Tuning a minibinder against a MarR family regulator

The target is a DNA-binding MarR family transcriptional regulator from Actinomycetes: MNFNRFDSAGFVINWCARVFERRMAEALRPLGLAPAYLPPLLTLAATGGATQGELAKAVAIQQPTMALTLRRMERDGLVMRVPDKADQRRAIVRLTPKAEELVPRVEGLARSINEAAFEGLPDDAPAQLIDLLHRAAHNLERPEKG

The starting design is a 67-residue minibinder: SELREIAERLAKAKTIEARPRYFNLFFSKLGDADDILIWLIVDAIESPNEPFAAAVREMMKRLGLDD

In silico complex, binder last:
């Protein structure tokens, strides 16, 4: 008897993520933005600046993936690197004015997609799902100890 | 060492597709890395072969992987 992949939380979570990503990619295309740009874009908008290591940690993305994404964003005129005067071994990544102008549009598109995703569901469904996903992610990030 | 072997393959990577692949593999195995090391490679990732290989060799030197 074959297992049903739709009874797997891990499979369903990954499937849902790909559907969200597809809808966001379609919405972002007129703006010239890739979905991978959103976590660093929104984090930098909230913080005003960060190193690539700080960004990777904040959004749970591996450092090399974050750095390559930031390089692409730099080529697209969305971020710039500024030397850290306090530590020349660090480079602070900041949004350009072009990227700052796009943030409200991106936030609005994200909000609309989230609203569409939960349309017709109980009012508290988004909060409950978010709480369960945070708990599941936390359980998996915990070191293995007896 | 496995890290040294991956870095040597990265240094020899000649295409824009191969370099990100070995870069990702190397730093995934290394773990946390200083910004200096990450940006050293990323800034050179689209360079001609010799400047890129030189950037990788400098990274290896800073990590104690050269001989």
């Amino acid at each position: 008897m074959n297992f049903n992949r739709f009874d797997s939380a891990g499979f369903v979570i990954n499937w849902c993520a790909r559907v969200f990503e597809r809808r966001m990619a379609e919405a972002l295309r007129p703006l010239g933005l890739a979905p991978a740009y959103l976590p660093p874009l929104l984090t930098l908008a909230a913080t005003g600046g960060a190193t690539q290591g700080e960004l990777a940690k904040a959004v749970a993305i591996q450092q090399p993936t974050m750095a390559l994404t930031l390089r692409r964003m730099e080529r697209d005129g969305l971020v710039m690197r500024v030397p850290d005067k306090a530590d020349q071994r660090r480079a602070i990544v900041r949004l350009t004015p072009k990227a700052e102008e796009l943030v409200p549009r991106v936030e609005g598109l994200a909000r609309s997609i989230n609203e569409a995703a939960f349309e017709g569901l109980p009012d508290d469904a988004p909060a409950q799902l978010i709480d369960l996903l945070h708990r599941a992610a936390h359980n998996l990030e915990r070191p293995e100890k007896g | 060492s496995e890290l040294r072997e991956i870095a040597e393959r990265l240094a020899k990577a000649k295409t824009i597709e191969a370099r990100p692949r070995y870069f990702n593999l190397f730093f995934s195995k290394l773990g946390d890395a200083d910004d200096i090391l990450i940006w050293l490679i990323v800034d050179a990732i689209e360079s001609p072969n010799e400047p890129f290989a030189a950037a990788v060799r400098e990274m290896m030197k800073r990590l104690g992987l050269d001989d």

The site on the target is mostly helical. It combines nonpolar P64, A67, L68 and L70 with polar Q52, Q62, Q63 and T65, and it is rich in arginine: R71, R72 and R75 in helix, R81 on a strand, and R89 and R90 in a loop. The binder faces it with helices 2 and 3 and their adjoining loops.

All structures and changes in binding described here come from computation, and none has been checked by measurement. Each step makes one or more swaps in the binder and ranks the variant against the template, the best design so far.

Problem 1. Binder loop residue D32 only grazes target Q63. Would you estimate that D32S strengthens, weakens or preserves binding?

Solution. Weakens, by this estimate. The variant cannot be placed reliably on the target, and so faint an original contact does not explain the loss. The starting design remains the template.

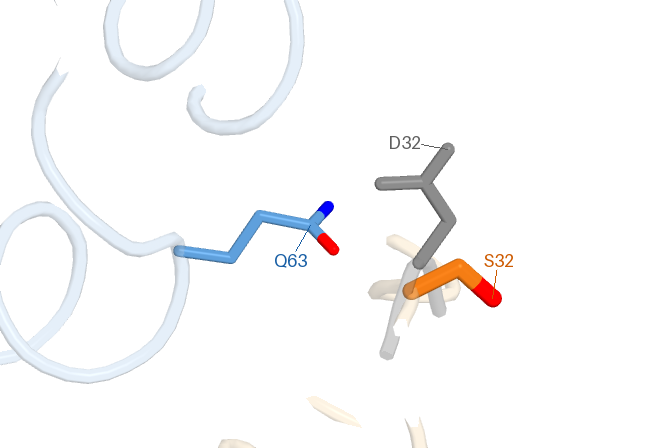
D32S is laid onto the template's pose, with the old side chain gray, the new one orange and target Q63 blue. Throughout, dashed lines are the polar contacts of just the one model drawn; the text counts only contacts that most of the models share.

Problem 2. F27 in binder helix 2 rests on target P64, and D35 in helix 3 hydrogen-bonds to target Q52. Is complex formation favoured or disfavoured by F27I with D35Q?

Solution. Strongly disfavoured, in the prediction, and no dependable pose emerges. Losing the flat ring, the negative charge or both may be responsible. Neither swap is kept.

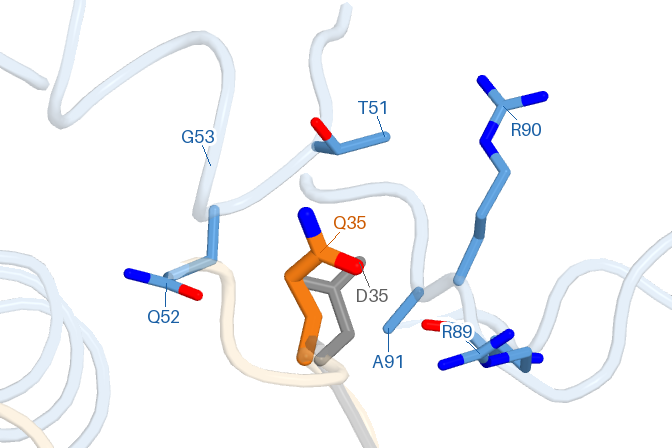
D35Q is shown with target T51, Q52, G53, R89, R90 and A91.

Problem 3. In binder helix 3, I38 lies against target Q52 and Q63, and W39 against target Q52, L70 and R81. Is the variant with I38T and W39Y predicted to bind more tightly than the template?

Solution. No, far less tightly, and its placement is uncertain. Both swaps make a side chain smaller and more polar, which probably thins the packing, though their effects cannot be separated.

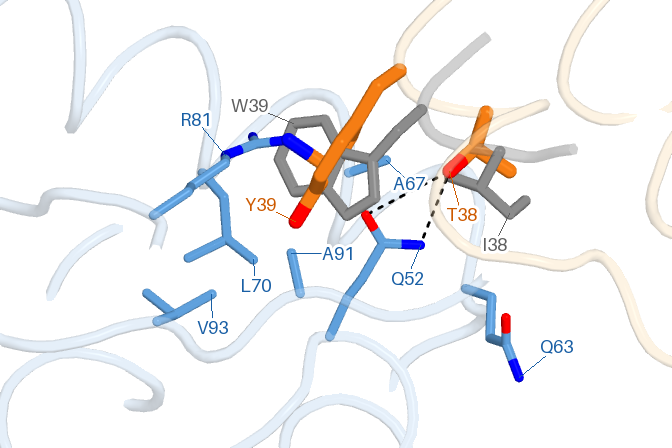
I38T and W39Y appear with target Q52, Q63, A67, L70 and R81.

Problem 4. In the binder's loops, D32 brushes target Q63 and E46 forms a salt bridge with target R75. In your opinion, does D32L with E46Q push predicted affinity up or down?

Solution. Down, by a wide margin, with no trustworthy pose. Neutral glutamine cannot keep the salt bridge, a plausible cost, but leucine at position 32 may also contribute. The template is unchanged.

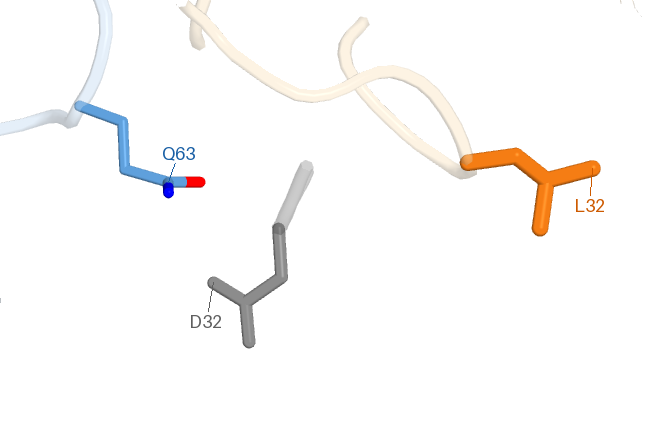
D32L is overlaid on the template's pose beside target Q63.

Problem 5. I36 in binder helix 3 leans on target R89. What is your best estimate: does I36E strengthen, weaken or preserve binding?

Solution. Strengthens greatly, by this estimate. E36 still lies against R89, and binder D35 gains a hydrogen bond to the backbone of target A91. A negative side chain probably suits this arginine-bearing loop, although no salt bridge appears. I36E joins the template.

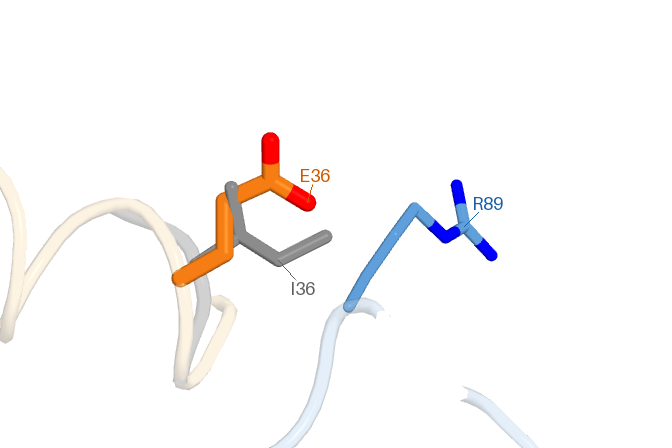
I36E is shown beside target R89.

Problem 6. Binder D35 now hydrogen-bonds to target Q52 and the A91 backbone and touches R90, while binder E36 meets target R89. Does D35L with E36K favour or disfavour complex formation?

Solution. The pair is predicted to disfavour it heavily, leaving no reliable pose. Removing two acids and adding a positive charge near arginines is a likely cause, and leucine's side chain cannot hydrogen-bond. Both swaps are dropped.

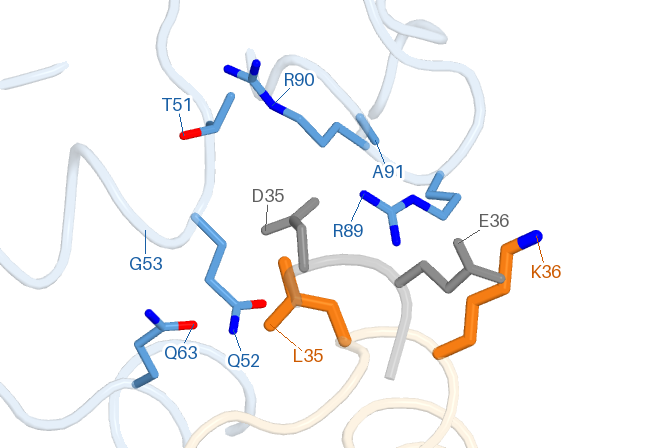
D35L and E36K are drawn with target Q52, Q63, R89, R90 and A91.

Problem 7. Binder E36 sits against target R89. Would you expect the E36V variant to bind more tightly than the template?

Solution. No, much less tightly, as computed. V36 still packs against R89, as isoleucine and glutamate do. Contact alone therefore seems insufficient, which points to glutamate's charge as the useful feature. E36 stays.

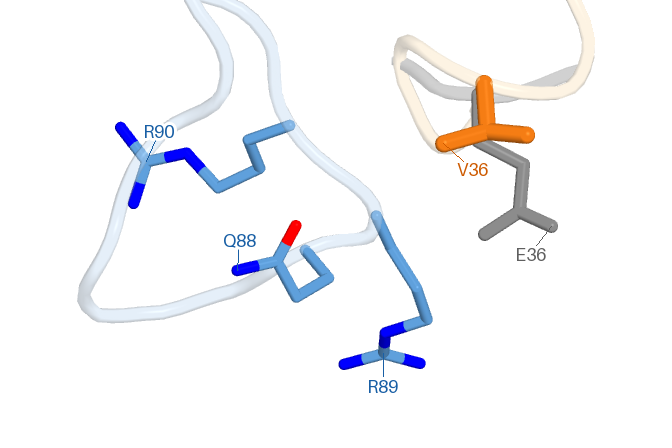
E36V appears with target Q88, R89 and R90.

Problem 8. N49 in binder helix 4 has no lasting contact with the target. Does N49D push predicted affinity up or down?

Solution. Neither direction, it seems. D49 finds no regular partner either, suggesting that extra negative charge does little away from the interface. The template keeps N49.

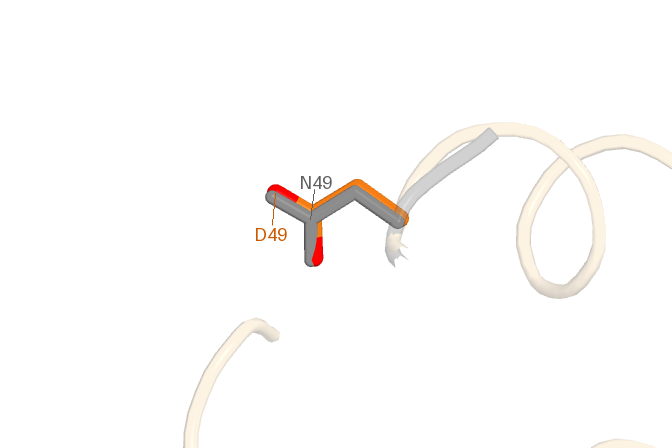
N49D is shown with no target residue near enough to draw.

Problem 9. In binder helix 3, W39 covers target Q52, A67, L70 and R81, and I45 touches target L68. Do you estimate that W39S with I45V strengthens, weakens or preserves binding?

Solution. Weakens sharply, by this estimate, and the variant has no convincing placement. Serine probably cannot fill the space tryptophan leaves, but shortening I45 could matter too.

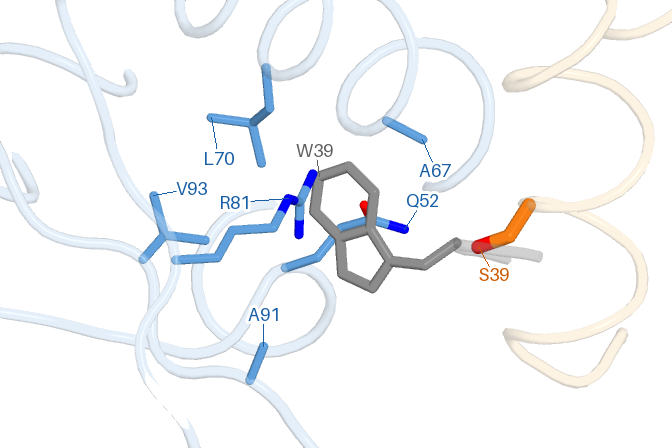
W39S is drawn among target Q52, A67, L70, R81, A91 and V93.

Problem 10. Binder I45 makes a nonpolar contact with target L68. Is complex formation favoured or disfavoured by I45W?

Solution. Greatly disfavoured, as modelled. There is no reliable pose to inspect, but tryptophan's large, rigid rings may be too bulky for this end of helix 3. I45 is retained.

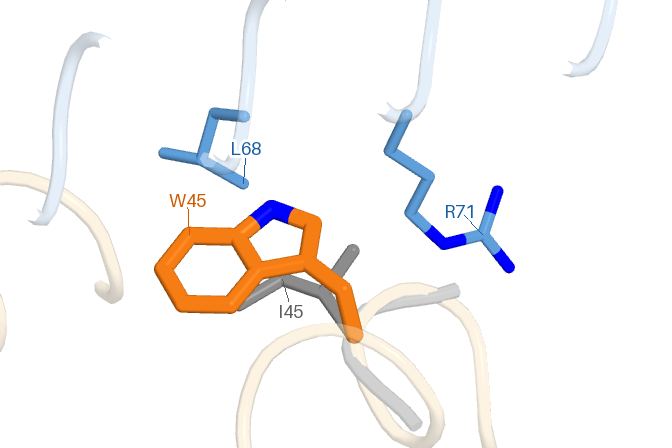
I45W is shown with target L68 and R71.

Problem 11. P20 in binder helix 2 rests against target L68. Is the P20E variant expected to bind more tightly than the template?

Solution. Yes, more tightly, in the prediction. E20 keeps the L68 contact and adds a salt bridge to target R72, a likely source of the gain. Elsewhere, binder A33 regains a backbone hydrogen bond to target Q63, while binder V42 loses contact with target A67 and L68, and binder I45 with L68. P20E is carried forward.

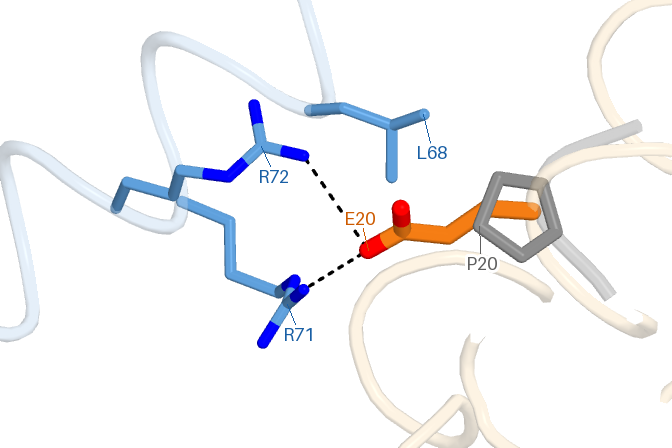
P20E appears with target L68, R71 and R72.

Problem 12. Binder F27 lies on target P64, and binder E46 now forms salt bridges with target R71 and R75. Which way do you think F27L with E46Q pushes predicted affinity?

Solution. Steeply down. L27 still meets P64, but Q46 only skims R75. Among other shifts, binder F23 leaves target L68 and binder A33 loses its bond to target Q63. The missing salt bridges offer a likely explanation, though the lost ring may share the blame.

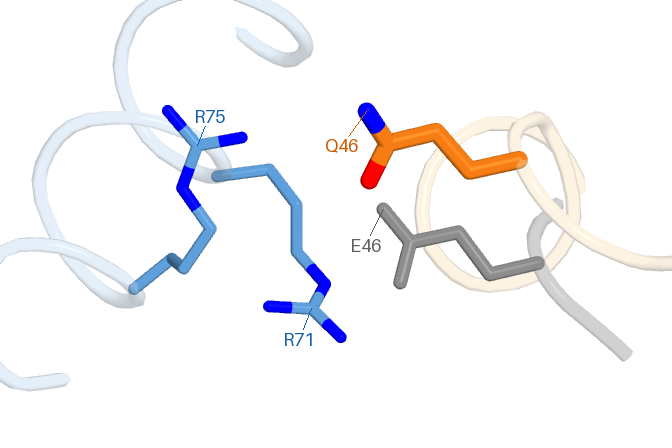
E46Q is drawn with target R71 and R75.

Problem 13. In the current template, binder I45 lies along target R71. By your estimate, does I45D strengthen, weaken or preserve binding?

Solution. Weakens severely, by this estimate, with no dependable pose. A nearby arginine does not always call for an acid. Isoleucine probably uses the nonpolar stem of R71, which a short, charged aspartate would cover poorly.

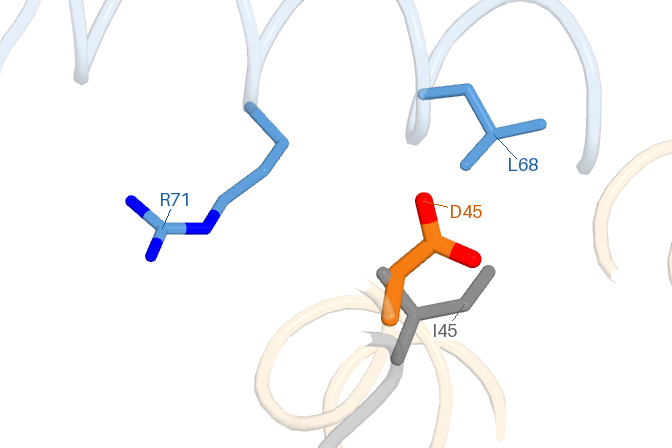
I45D is shown beside target L68 and R71.

Problem 14. Binder W39 presses against target Q52, L70 and R81. Is complex formation favoured or disfavoured by W39D?

Solution. Strongly disfavoured, as computed. D39 hardly reaches target Q52, A67 and R81, and no longer touches L70. Helix 2 contacts also rearrange, with binder E20 trading its salt bridge to target R72 for a hydrogen bond to T65. Charge apparently cannot replace tryptophan's broad surface, so W39 stays.

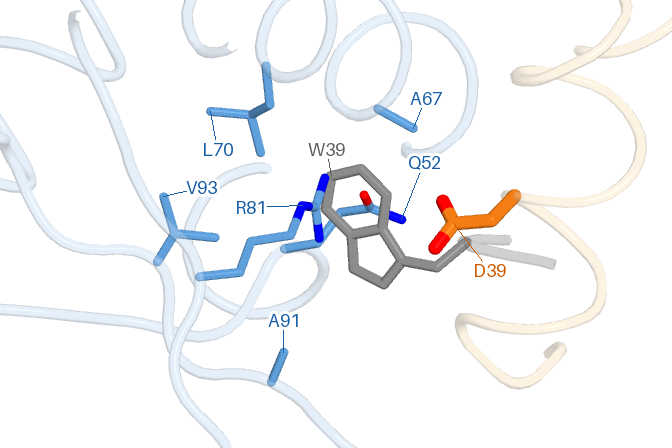
W39D appears among target Q52, A67, L70, R81, A91 and V93.

Problem 15. F23 in binder helix 2 touches target P64 and L68, while binder E46 pairs with target R71 and R75. Is the variant with F23I and E46K predicted to bind more tightly than the template?

Solution. No, less tightly. I23 retains only P64, and K46 puts a positive charge near R75. Binder W39 and V42 gain packing on target A67, and V42 on L68 too. Repulsion plausibly outweighs these gains, although the lysine's effect is not isolated.

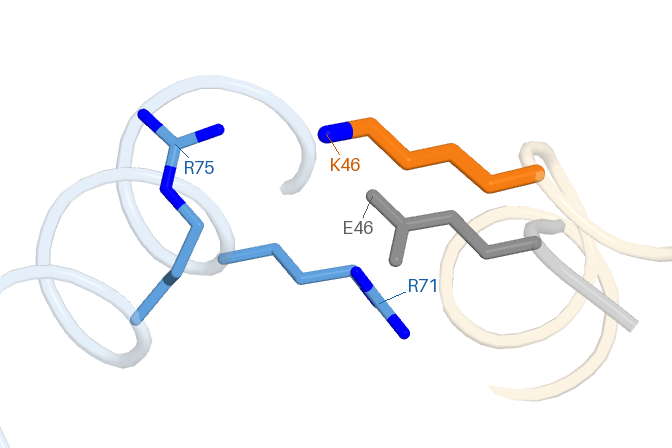
E46K is shown with target R71 and R75.

Problem 16. Binder F23 spans target P64 and L68, and binder loop residue A33 makes a backbone hydrogen bond to target Q63. In your view, does F23A with A33P push predicted affinity up or down?

Solution. Up. A23 still touches P64, and P33 settles against Q63. Binder N24 gains packing and a backbone hydrogen bond with target Q62, while binder E20 exchanges its salt bridge to target R72 for a hydrogen bond to T65. Alanine may let helix 2 sit closer, and proline may stiffen the loop, but neither can be credited alone. Both enter the template.

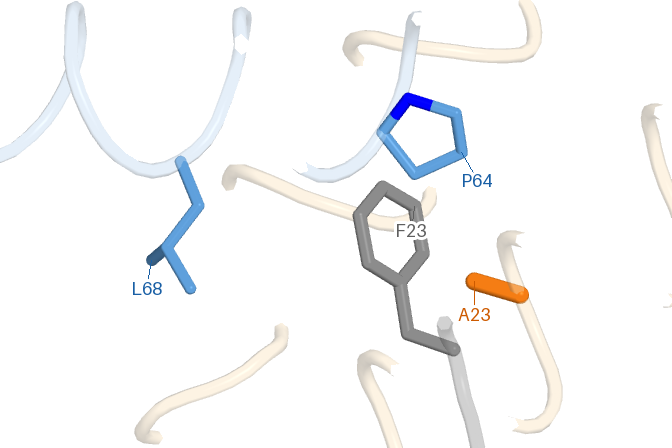
F23A is drawn with target P64 and L68.

Problem 17. Binder E36 contacts target R89, while binder R57 in helix 4 has no consistent target partner. Would you estimate that E36V with R57K strengthens, weakens or preserves binding?

Solution. Weakens, by this estimate. V36 scarcely meets R89, and K57 remains without a partner. Since E36V alone also ranks lower in step 7, it is the likelier cause. The template stands.

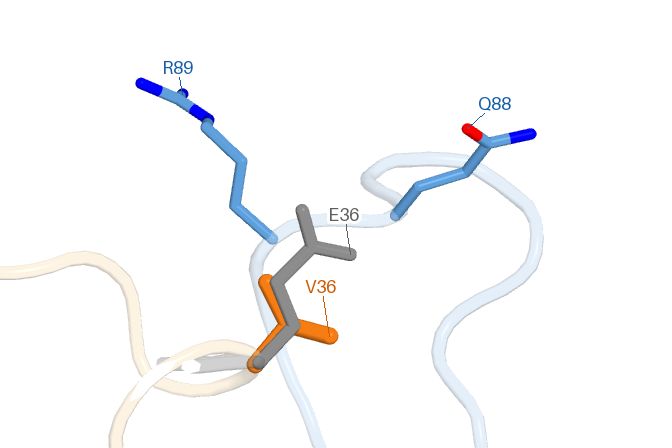
E36V appears beside target Q88 and R89.

Problem 18. Binder F27 sets its ring against target P64. Is complex formation favoured or disfavoured by F27Y?

Solution. Heavily disfavoured, in the prediction. Y27 stays on P64, but binder D35 and I38 lose their contacts with target Q52, and binder E36 leaves target R89, which binder D34 and D35 now meet. The added hydroxyl may fit poorly and displace helix 3. F27 is kept.

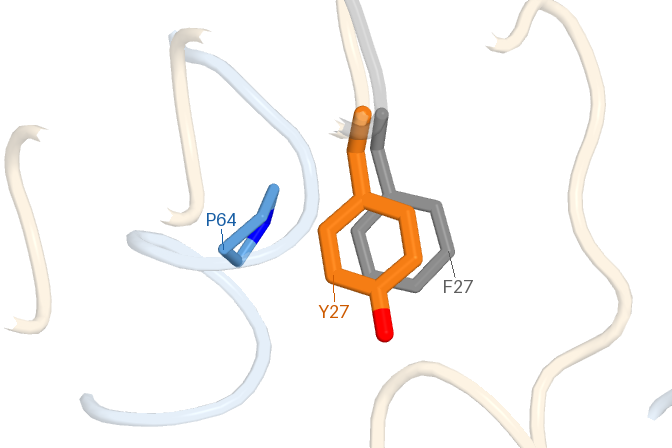
F27Y is shown against target P64.

The best design in the series carries P20E, F23A, A33P and I36E, ranks far above the start and has a confidently predicted interface: SELREIAERLAKAKTIEARERYANLFFSKLGDPDDELIWLIVDAIESPNEPFAAAVREMMKRLGLDD

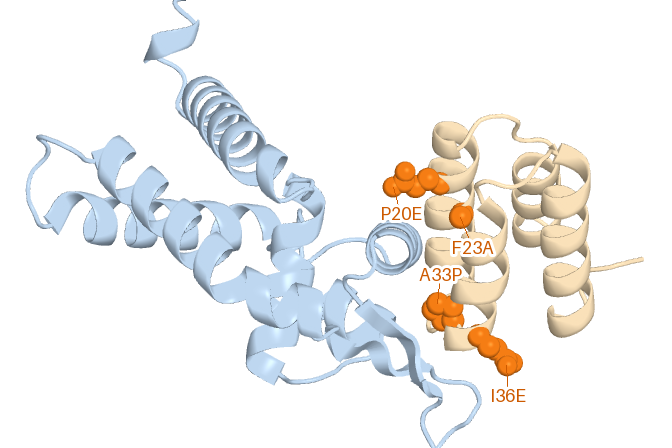
The whole final complex shows the target in pale blue and the binder in pale orange, with side chains that differ from the start as orange spheres.

The predictions favour a closely fitted nonpolar centre. Binder F27 sits on target P64, binder I38 and V42 cover the neighbouring helical surface, and binder W39 reaches across target Q52, A67, L70 and R81. Position 39 appears to need tryptophan's breadth, position 27 a ring without a hydroxyl, and position 45 a medium-sized nonpolar side chain such as isoleucine.

Around that centre, they favour acids placed near the target's arginines and polar groups. The clearest cases are binder E36 beside target R89, and binder E20, which reaches target R72 or T65 depending on the variant. Binder D35 hydrogen-bonds to target Q52 and A91, and binder E46 pairs with target R75, though both are changed only alongside other swaps. Binder D43, never varied, bridges to target R71 and R81. A small residue at binder position 23 and proline at 33 are favoured as a pair.

The predictions argue against valine at binder position 36, tyrosine at 27, tryptophan at 45, and aspartate at the packing positions 39 and 45, even with an arginine close by. Less directly, they also discourage neutralising or reversing the charge of the binder's interface acids.